User: The target is an HPr domain-containing protein.

Target sequence: MRTKQVDIYQRYTPIPIAVLITAANCFDCDIYIDNGKSKVNVKNYDEMKKGLVTRNRNLLFYFDGKDEKAAEGRIEMLFQP

Starting antibody Fv, numbered sequentially along each chain: VH: QVQLQESGPGLVKPSETLSLTCTVSGFSISGSEWHWVRQAPGKGLEWLGVISAFGFQGYNTPFTSRLTISVDTSKNQFSLKLSSVTAADTAVYYCARAQGSYLDHWGQGTLVTVSS VL: EIVLTQSPDFQSVTPKEKVTITCRASQSIDYVLHWYQQKPDQSPKLLIKHASDSVSGIPSRFSGSGSGTDFTLTINSLEAEDAATYYCQQTASLPYTFGQGTKLEIK

Modelled complex:
């Protein structure tokens, strides 16, 4: 299992949740965001729509599976300026 | 069932641009990452690059200056352009779909010969 | 760049025997190593994903093992149709790379 904290304001414009979901679905590992109350499955549209944290600048991602390193790298790249 | 089909000219003159298109059926191009791989006659597989419909792309180091991969979501296609070709670029070119980072579907391949 | 070195380059094998092919990575790639089979004049076909995970439609005689830098593809009871070239591929870090290939022929 790997974890990555991402500053969502590092980019000039926010990433749409649909882009993030699509990117996450390219990987077999489990991908979650901890929103302070629960883990939100990044691959699940309904969970992301309901569970997206709007107050926190930093999101904590969890990656758990055989391709977790590749998934972490790809997700990190999406938030690069 | 996902299917990929390469198309383009089989013969390209030296110094010109090699241009290929991969047509995807049975799956939306927006749902995966898409790769080009080539194989020179009698040689091994060589990874060329990857693209996604959401803006990610990556290229193998020797090709960063002359290779462009692009996506046309309206046609469900992705393409390869390789400029300034030489005889060393003669190869079978494959397009492929990545799932979970592995290439689970491949096109049949198309031979491109670079010759005057 | 991560270099994958396969062994052997070539092997002549008898049907029904157990065959092992190795792939060594120049640095750790965890489990992000895949195996492909390529028969003459055909496209590569995925055999094993993520070092040891099975692929639908692939005969159970094919199995994979390993993690980190040392990986093995095993064919437990070779069939004549398994005569092919086998490639390992890493997708742990860009640029993605293939091993040089291992050609199996039937005695």
């Amino acid at each position: 299992m790997r974890t990555k904290q991402v500053d969502i304001y590092q980019r000039y414009t926010p990433i749409p949740i649909a882009v993030l979901i699509t990117a996450a679905n390219c990987f077999d590992c489990d991908i979650y965001i901890d929103n302070g109350k629960s883990k939100v499955n990044v691959k699940n549209y309904d969970e992301m729509k309901k569970g997206l944290v709007t107050r926190n600048r930093n999101l904590l991602f969890y990656f758990d599976g055989k391709d977790e390193k590749a998934a972490e790298g790809r997700i990190e790249m999406l938030f690069q300026p | 069932q996902v299917q990929l089909q390469e198309s383009g000219p089989g013969l390209v003159k030296p110094s010109e641009t090699l241009s290929l298109t991969c047509t995807v059926s049975g799956f939306s191009i927006s749902g995966s990452e898409w790769h080009w791989v080539r194989q020179a006659p009698g040689k091994g597989l060589e990874w060329l690059g990857v693209i996604s419909a959401f803006g990610f792309q990556g290229y193998n180091t020797p090709f960063t200056s002359r290779l462009t991969i692009s996506v046309d979501t309206s046609k469900n296609q992705f393409s390869l352009k390789l400029s300034s070709v030489t005889a060393a670029d003669t190869a079978v070119y494959y397009c492929a779909r990545a799932q979970g980072s592995y290439l689970d579907h491949w096109g049949q391949g198309t031979l491109v010969t670079v010759s005057s | 760049e991560i270099v994958l070195t396969q062994s052997p380059d070539f092997q002549s094998v008898t049907p029904k025997e157990k065959v092992t092919i190795t792939c060594r990575a120049s640095q750790s790639i965890d489990y992000v190593l895949h195996w492909y089979q390529q028969k003459p004049d055909q496209s590569p076909k995925l055999l094993i994903k993520h070092a040891s995970d099975s692929v639908s439609g692939i005969p159970s005689r094919f199995s994979g093992s390993g993690s980190g830098t040392d990986f093995t593809l095993t064919i437990n009871s070779l069939e004549a149709e398994d005569a092919a070239t086998y490639y390992c591929q890493q997708t742990a870090s860009l640029p993605y790379t293939f091993g040089q290939g291992t050609k199996l022929e039937i005695k």

All structures and binding effects here are computed predictions, not measurements.

Would light-chain S52->T be considered an affinity-maturing change?

Expert: No, predicted affinity stays about flat. In CDR-L2, serine and threonine each offer a hydroxyl that hydrogen-bonds to target K66. A backbone hydrogen bond between light-chain H50 and that lysine disappears at no evident cost. The starting design remains the reference, the best so far and the basis for the next variant.

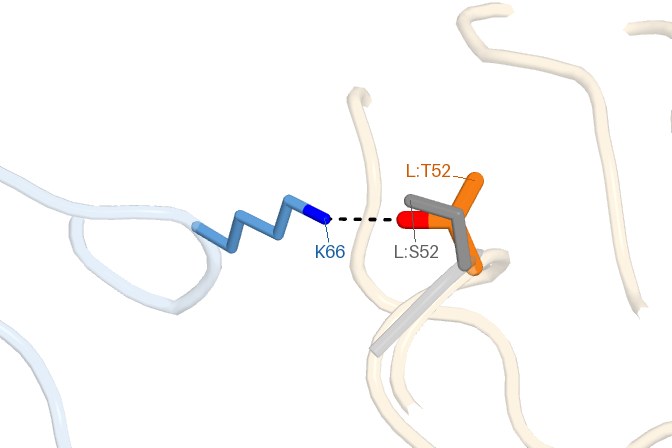
Light-chain S52->T beside target K66, with the old side chain gray, the new one orange and the target blue. Throughout, dashed lines are the polar contacts of just the one model drawn; the text goes by what most predictions agree on, which may be fewer bonds.

User: For the heavy-chain F56->V variant, indicate the direction of any change in binding.

Expert: No directional change is predicted, so the reference stays. F56 in CDR-H2 lies against target R74 and M77, whereas the shorter valine makes no lasting contact. The ring's packing appears dispensable in this design.

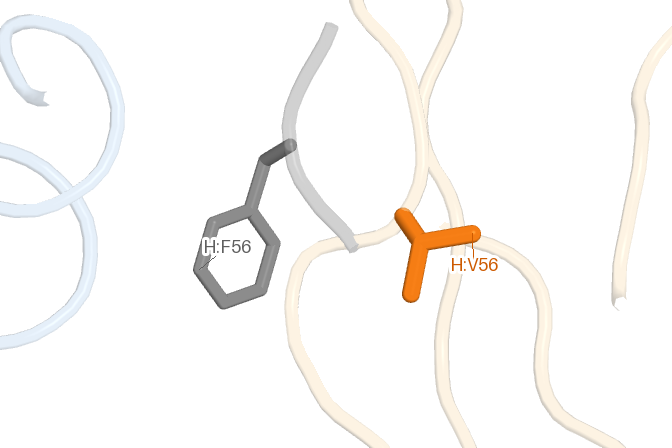
Heavy-chain F56->V, with the old binder laid onto the new pose and no target residue near enough to draw.

User: Is heavy-chain G31->A/S32->F an upgrade or a downgrade?

Expert: Neither; it is predicted to be a sideways move and is not kept. Both original CDR-H1 residues graze target C26. Afterwards, A31 brushes target T22 and F32 has no steady partner on the target, so the added bulk builds little interface.

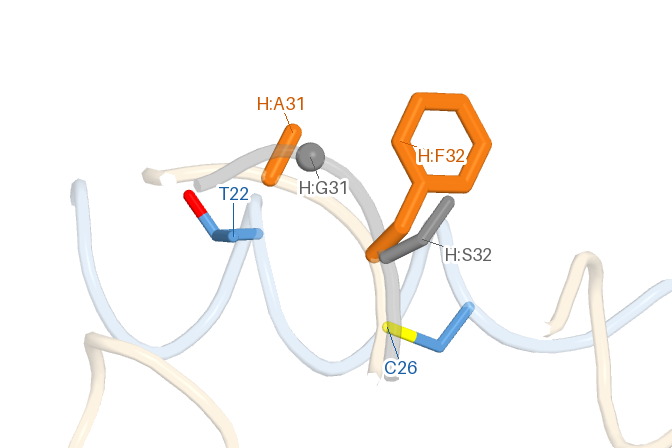
Heavy-chain G31->A/S32->F with target T22 and C26.

User: Estimate whether light-chain A92->V improves, impairs or maintains binding.

Expert: It is predicted to improve binding. Alanine in CDR-L3 only skims target A70, while valine rests against both K69 and A70 on a target helix. Light-chain D30 also gains contact with target K69, and light-chain V32 with target D67 and A70. The branched side chain may fill a gap and help seat CDR-L1. This variant becomes the reference.

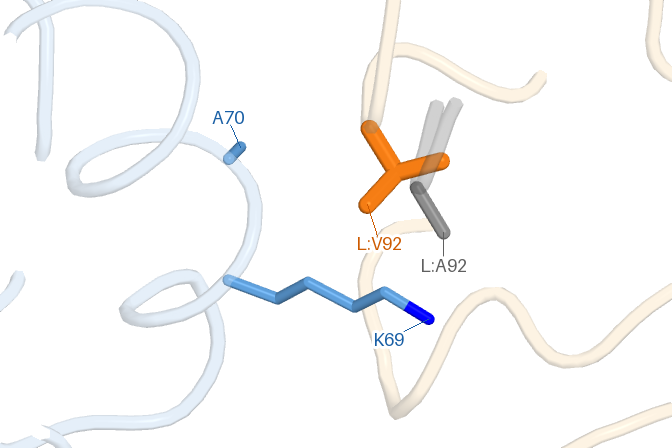
Light-chain A92->V with target K69 and A70.

User: Is light-chain V32->A expected to keep, gain or lose binding?

Expert: It is expected to lose binding, so valine stays. Alanine at this CDR-L1 position gives up the packing against target D67 and A70, and the backbone hydrogen bond between light-chain H50 and target K66 also goes. A lone methyl group seems too short to reach this surface.

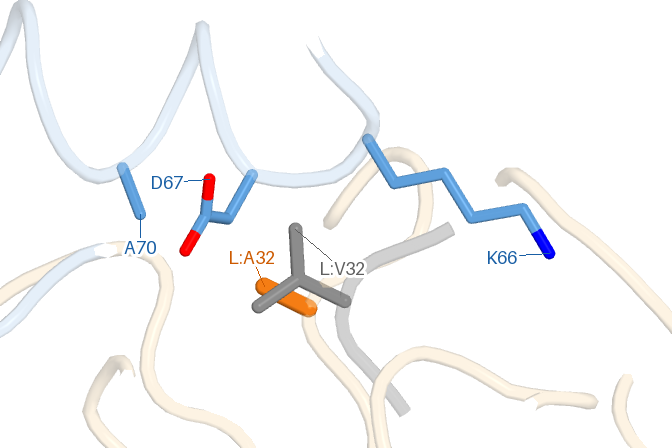
Light-chain V32->A with target K66, D67 and A70.

User: Would light-chain D30->W count as affinity maturation?

Expert: No, it sharply erodes predicted affinity and is set aside. D30 in CDR-L1 lies against target K69, where a small, negatively charged residue plausibly suits the lysine. Tryptophan removes that charge and adds bulk, but the variant cannot be placed reliably on the target, so the cause is uncertain.

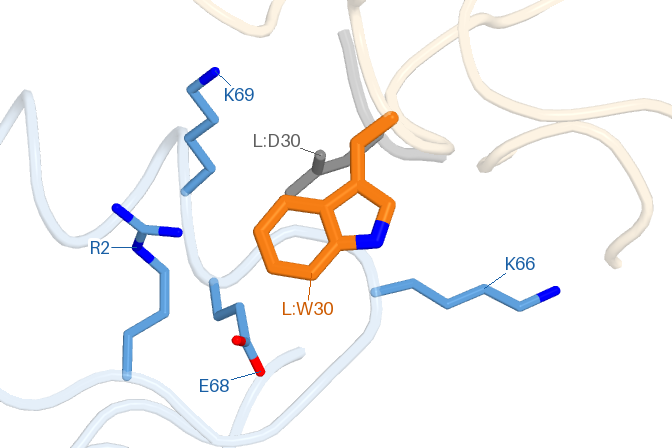
Light-chain D30->W with target R2, K66, E68 and K69.

User: In which direction, if any, does heavy-chain F56->P move binding?

Expert: Downward: predicted binding deteriorates, and F56 stays. Proline contacts target M77 and L78 instead of R74 and M77. Further away, light-chain V32 loses its packing on target D67 and A70, and a backbone hydrogen bond between light-chain S28 and target K69 disappears. Since valine is tolerated here, proline's constrained backbone is a likelier cause than the missing aromatic ring.

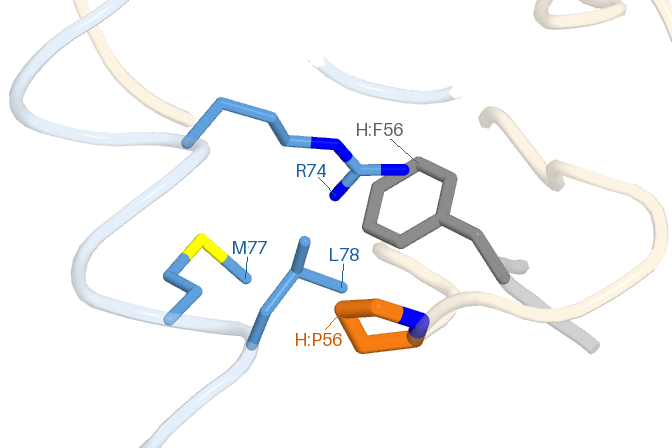
Heavy-chain F56->P with target R74, M77 and L78.

User: For binding, is light-chain Y31->R an upgrade or a downgrade?

Expert: A large predicted downgrade, leaving the reference unchanged. Both residues sit against target K66 from CDR-L1, but with arginine, light-chain H50 and S52 lose their hydrogen bonds with that lysine. A positive charge beside another may unsettle this cluster.

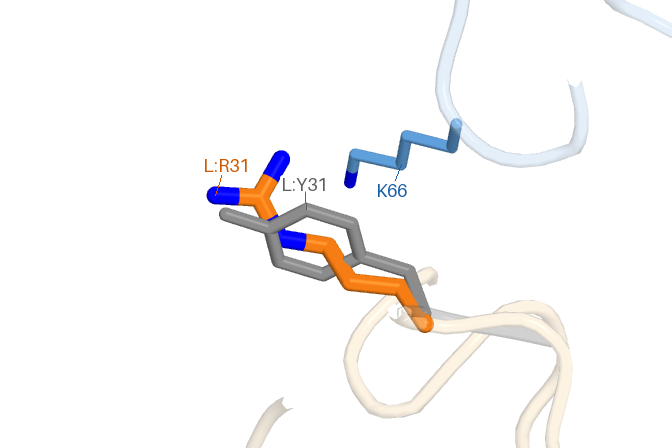
Light-chain Y31->R with target K66.

User: Estimate whether light-chain V32->W improves, impairs or maintains binding.

Expert: It is predicted to impair binding severely, and is not kept. Valine fits against target D67 and A70, while the tryptophan variant has no dependable modelled position from which to read contacts. Together with the alanine result, this suggests a space suited to a medium-sized side chain.

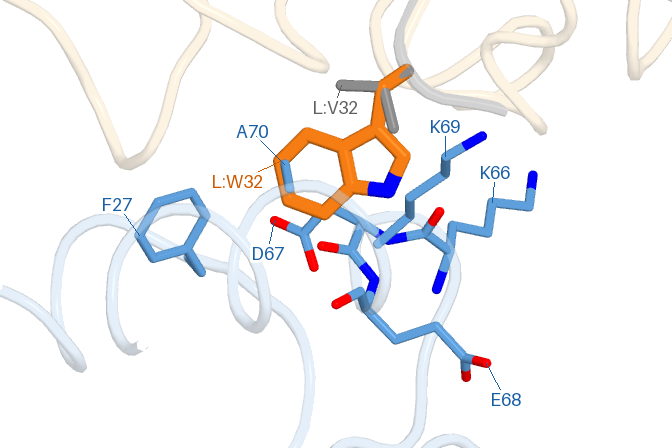
Light-chain V32->W laid onto the reference pose, with target F27 and K66 through A70.

User: Should light-chain V32->H/V92->G keep, gain or lose binding?

Expert: It is expected to lose a great deal, so both valines stay. In the reference they share target A70, with V32 also reaching target D67 and V92 reaching target K69. The variant's placement is too uncertain to describe. Losing this nonpolar packing is a plausible cause, though neither mutation can be blamed individually.

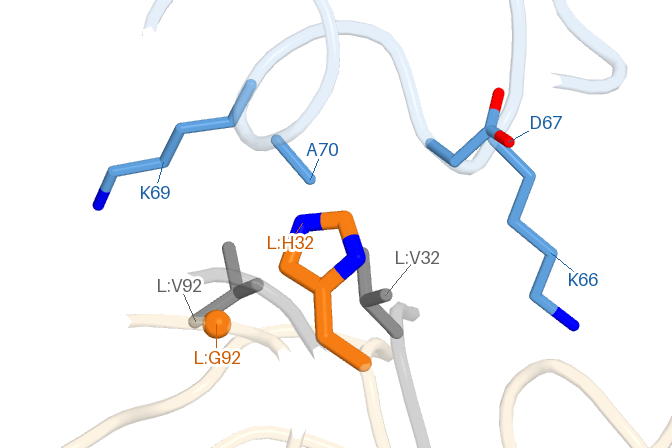
Light-chain V32->H/V92->G with target K66, D67, K69 and A70.

User: Would heavy-chain A98->L be an affinity-maturing mutation?

Expert: Yes, it is predicted to mature affinity. Alanine in CDR-H3 makes no stable target contact, whereas leucine reaches target C26, whose fairly nonpolar side chain should suit it. Heavy-chain F54 also gains contact with target A18, and heavy-chain S101 now touches and hydrogen-bonds to target D67, so some benefit may be indirect. L98 joins light-chain V92 in the new reference.

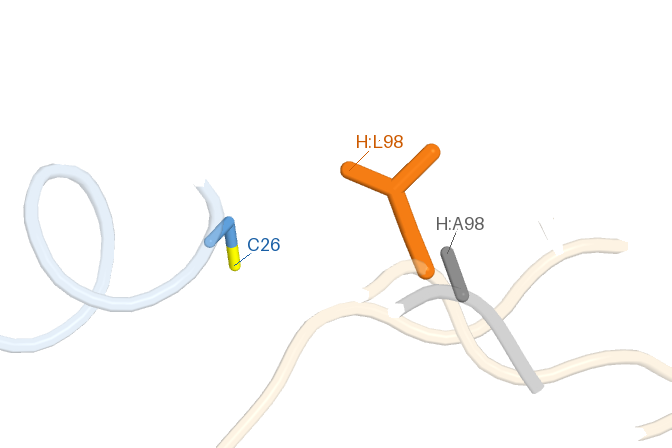
Heavy-chain A98->L with target C26.

User: For heavy-chain G58->Y/L103->F, indicate the direction of any change in binding.

Expert: Upward: predicted binding improves, and both mutations enter the reference. In CDR-H2, Y58 lies against target M77, which glycine does not reach, and aromatic rings generally pair well with methionine. Position 103 in CDR-H3 has no persistent target contact as either leucine or phenylalanine. The tyrosine offers the visible explanation, but F103 could support the loop internally, and their contributions cannot be separated.

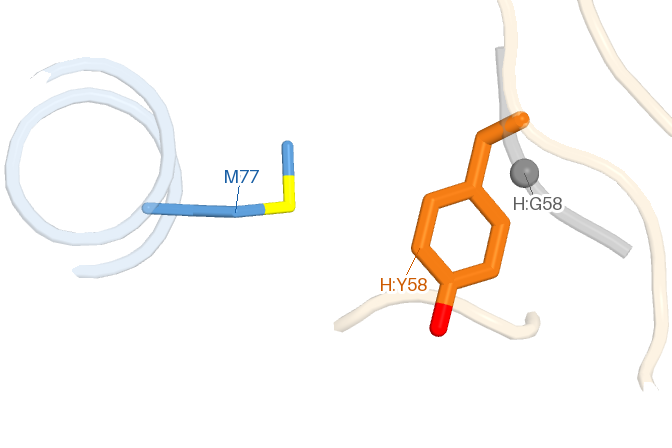
Heavy-chain G58->Y with target M77.

User: Is heavy-chain S32->H/E33->W an upgrade or a downgrade?

Expert: A large predicted downgrade, so the reference holds. In CDR-H1, E33 touches target C26 and forms a salt bridge with target R74. Tryptophan trades these for packing against target R74, M77 and L78. H32 settles against target C26, where serine only grazes T22 and C26.

Other contacts shift too. Heavy-chain F54 loses target A18 and gains L78, while heavy-chain F56 loses target R74 and L78. Heavy-chain G100 gains a backbone hydrogen bond with target R74, and light-chain K49 a salt bridge with target D28. Losing the E33 charge pair may outweigh these gains, but neither mutation is tested alone.

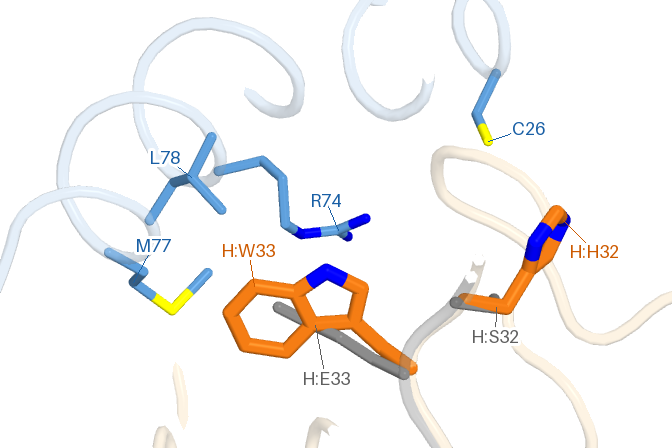
Heavy-chain S32->H/E33->W, with the old binder laid onto the new pose, beside target C26, R74, M77 and L78.

User: Estimate whether light-chain Y96->W improves, impairs or maintains binding.

Expert: It is expected to impair binding, so Y96 stays. This CDR-L3 tyrosine hydrogen-bonds to target R74, while tryptophan makes only glancing contact. Tyrosine's hydroxyl can accept a hydrogen bond from arginine, and tryptophan has no equivalent group, which probably explains the loss.

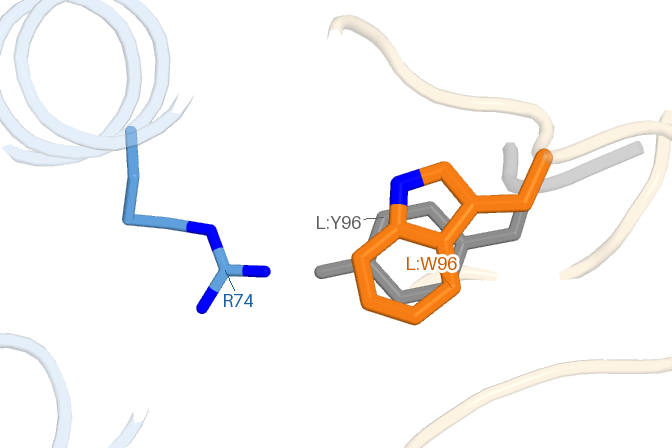
Light-chain Y96->W with target R74.

User: Is light-chain V92->Y expected to keep, gain or lose binding?

Expert: It is predicted to lose binding and is not carried forward. Tyrosine retains contact with target K69, but both it and light-chain V32 lose target A70. A regained backbone hydrogen bond between light-chain H50 and target K66 apparently does not compensate. Alanine seems too small for this spot and tyrosine too large.

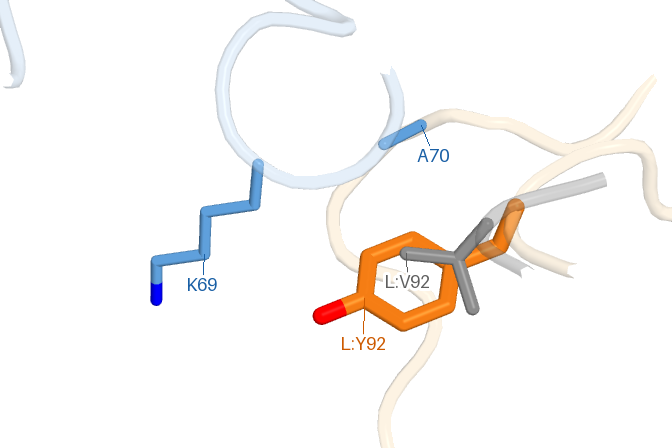
Light-chain V92->Y with target K69 and A70.

User: Which design is best overall, and what does this target want from a binder?

Expert: The best carries light-chain A92->V and heavy-chain G58->Y/A98->L/L103->F. It is predicted to bind far better than the start, with a confidently modelled interface.

Final sequence: VH: QVQLQESGPGLVKPSETLSLTCTVSGFSISGSEWHWVRQAPGKGLEWLGVISAFGFQYYNTPFTSRLTISVDTSKNQFSLKLSSVTAADTAVYYCARLQGSYFDHWGQGTLVTVSS VL: EIVLTQSPDFQSVTPKEKVTITCRASQSIDYVLHWYQQKPDQSPKLLIKHASDSVSGIPSRFSGSGSGTDFTLTINSLEAEDAATYYCQQTVSLPYTFGQGTKLEIK

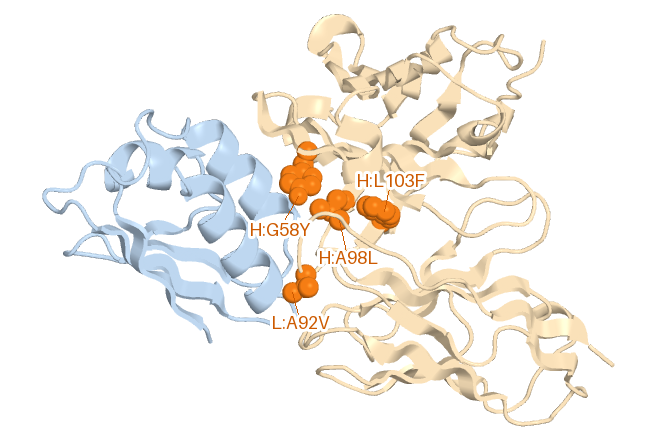
The final complex, with the target pale blue, the binder pale orange and side chains that differ from the start as orange spheres.

The predictions favor closely fitted nonpolar side chains: valines at light-chain 32 and 92 around target A70, and leucine at heavy-chain 98 against target C26. Heavy-chain aromatics cover the helical surface, with F54 on target A18, V19 and T22, and F56 and Y58 around target M77. Y58 is favored as a pair with heavy-chain F103, while valine can replace F56 in the starting design.

They also favor keeping the polar partners. Target R74 pairs with the acidic heavy-chain E33 and hydrogen-bonds to light-chain Y96. Target K66 is surrounded by light-chain Y31, H50, S52 and D53, and target K69 meets light-chain D30. Heavy-chain Q99, G100 and S101 hydrogen-bond to the target backbone at N25 and C26, though no variant tests them.

The predictions argue against large rings at light-chain 30, 32 and 92, alanine at light-chain 32 or 92, arginine at light-chain 31, proline at heavy-chain 56, and tryptophan in place of the polar partners of target R74.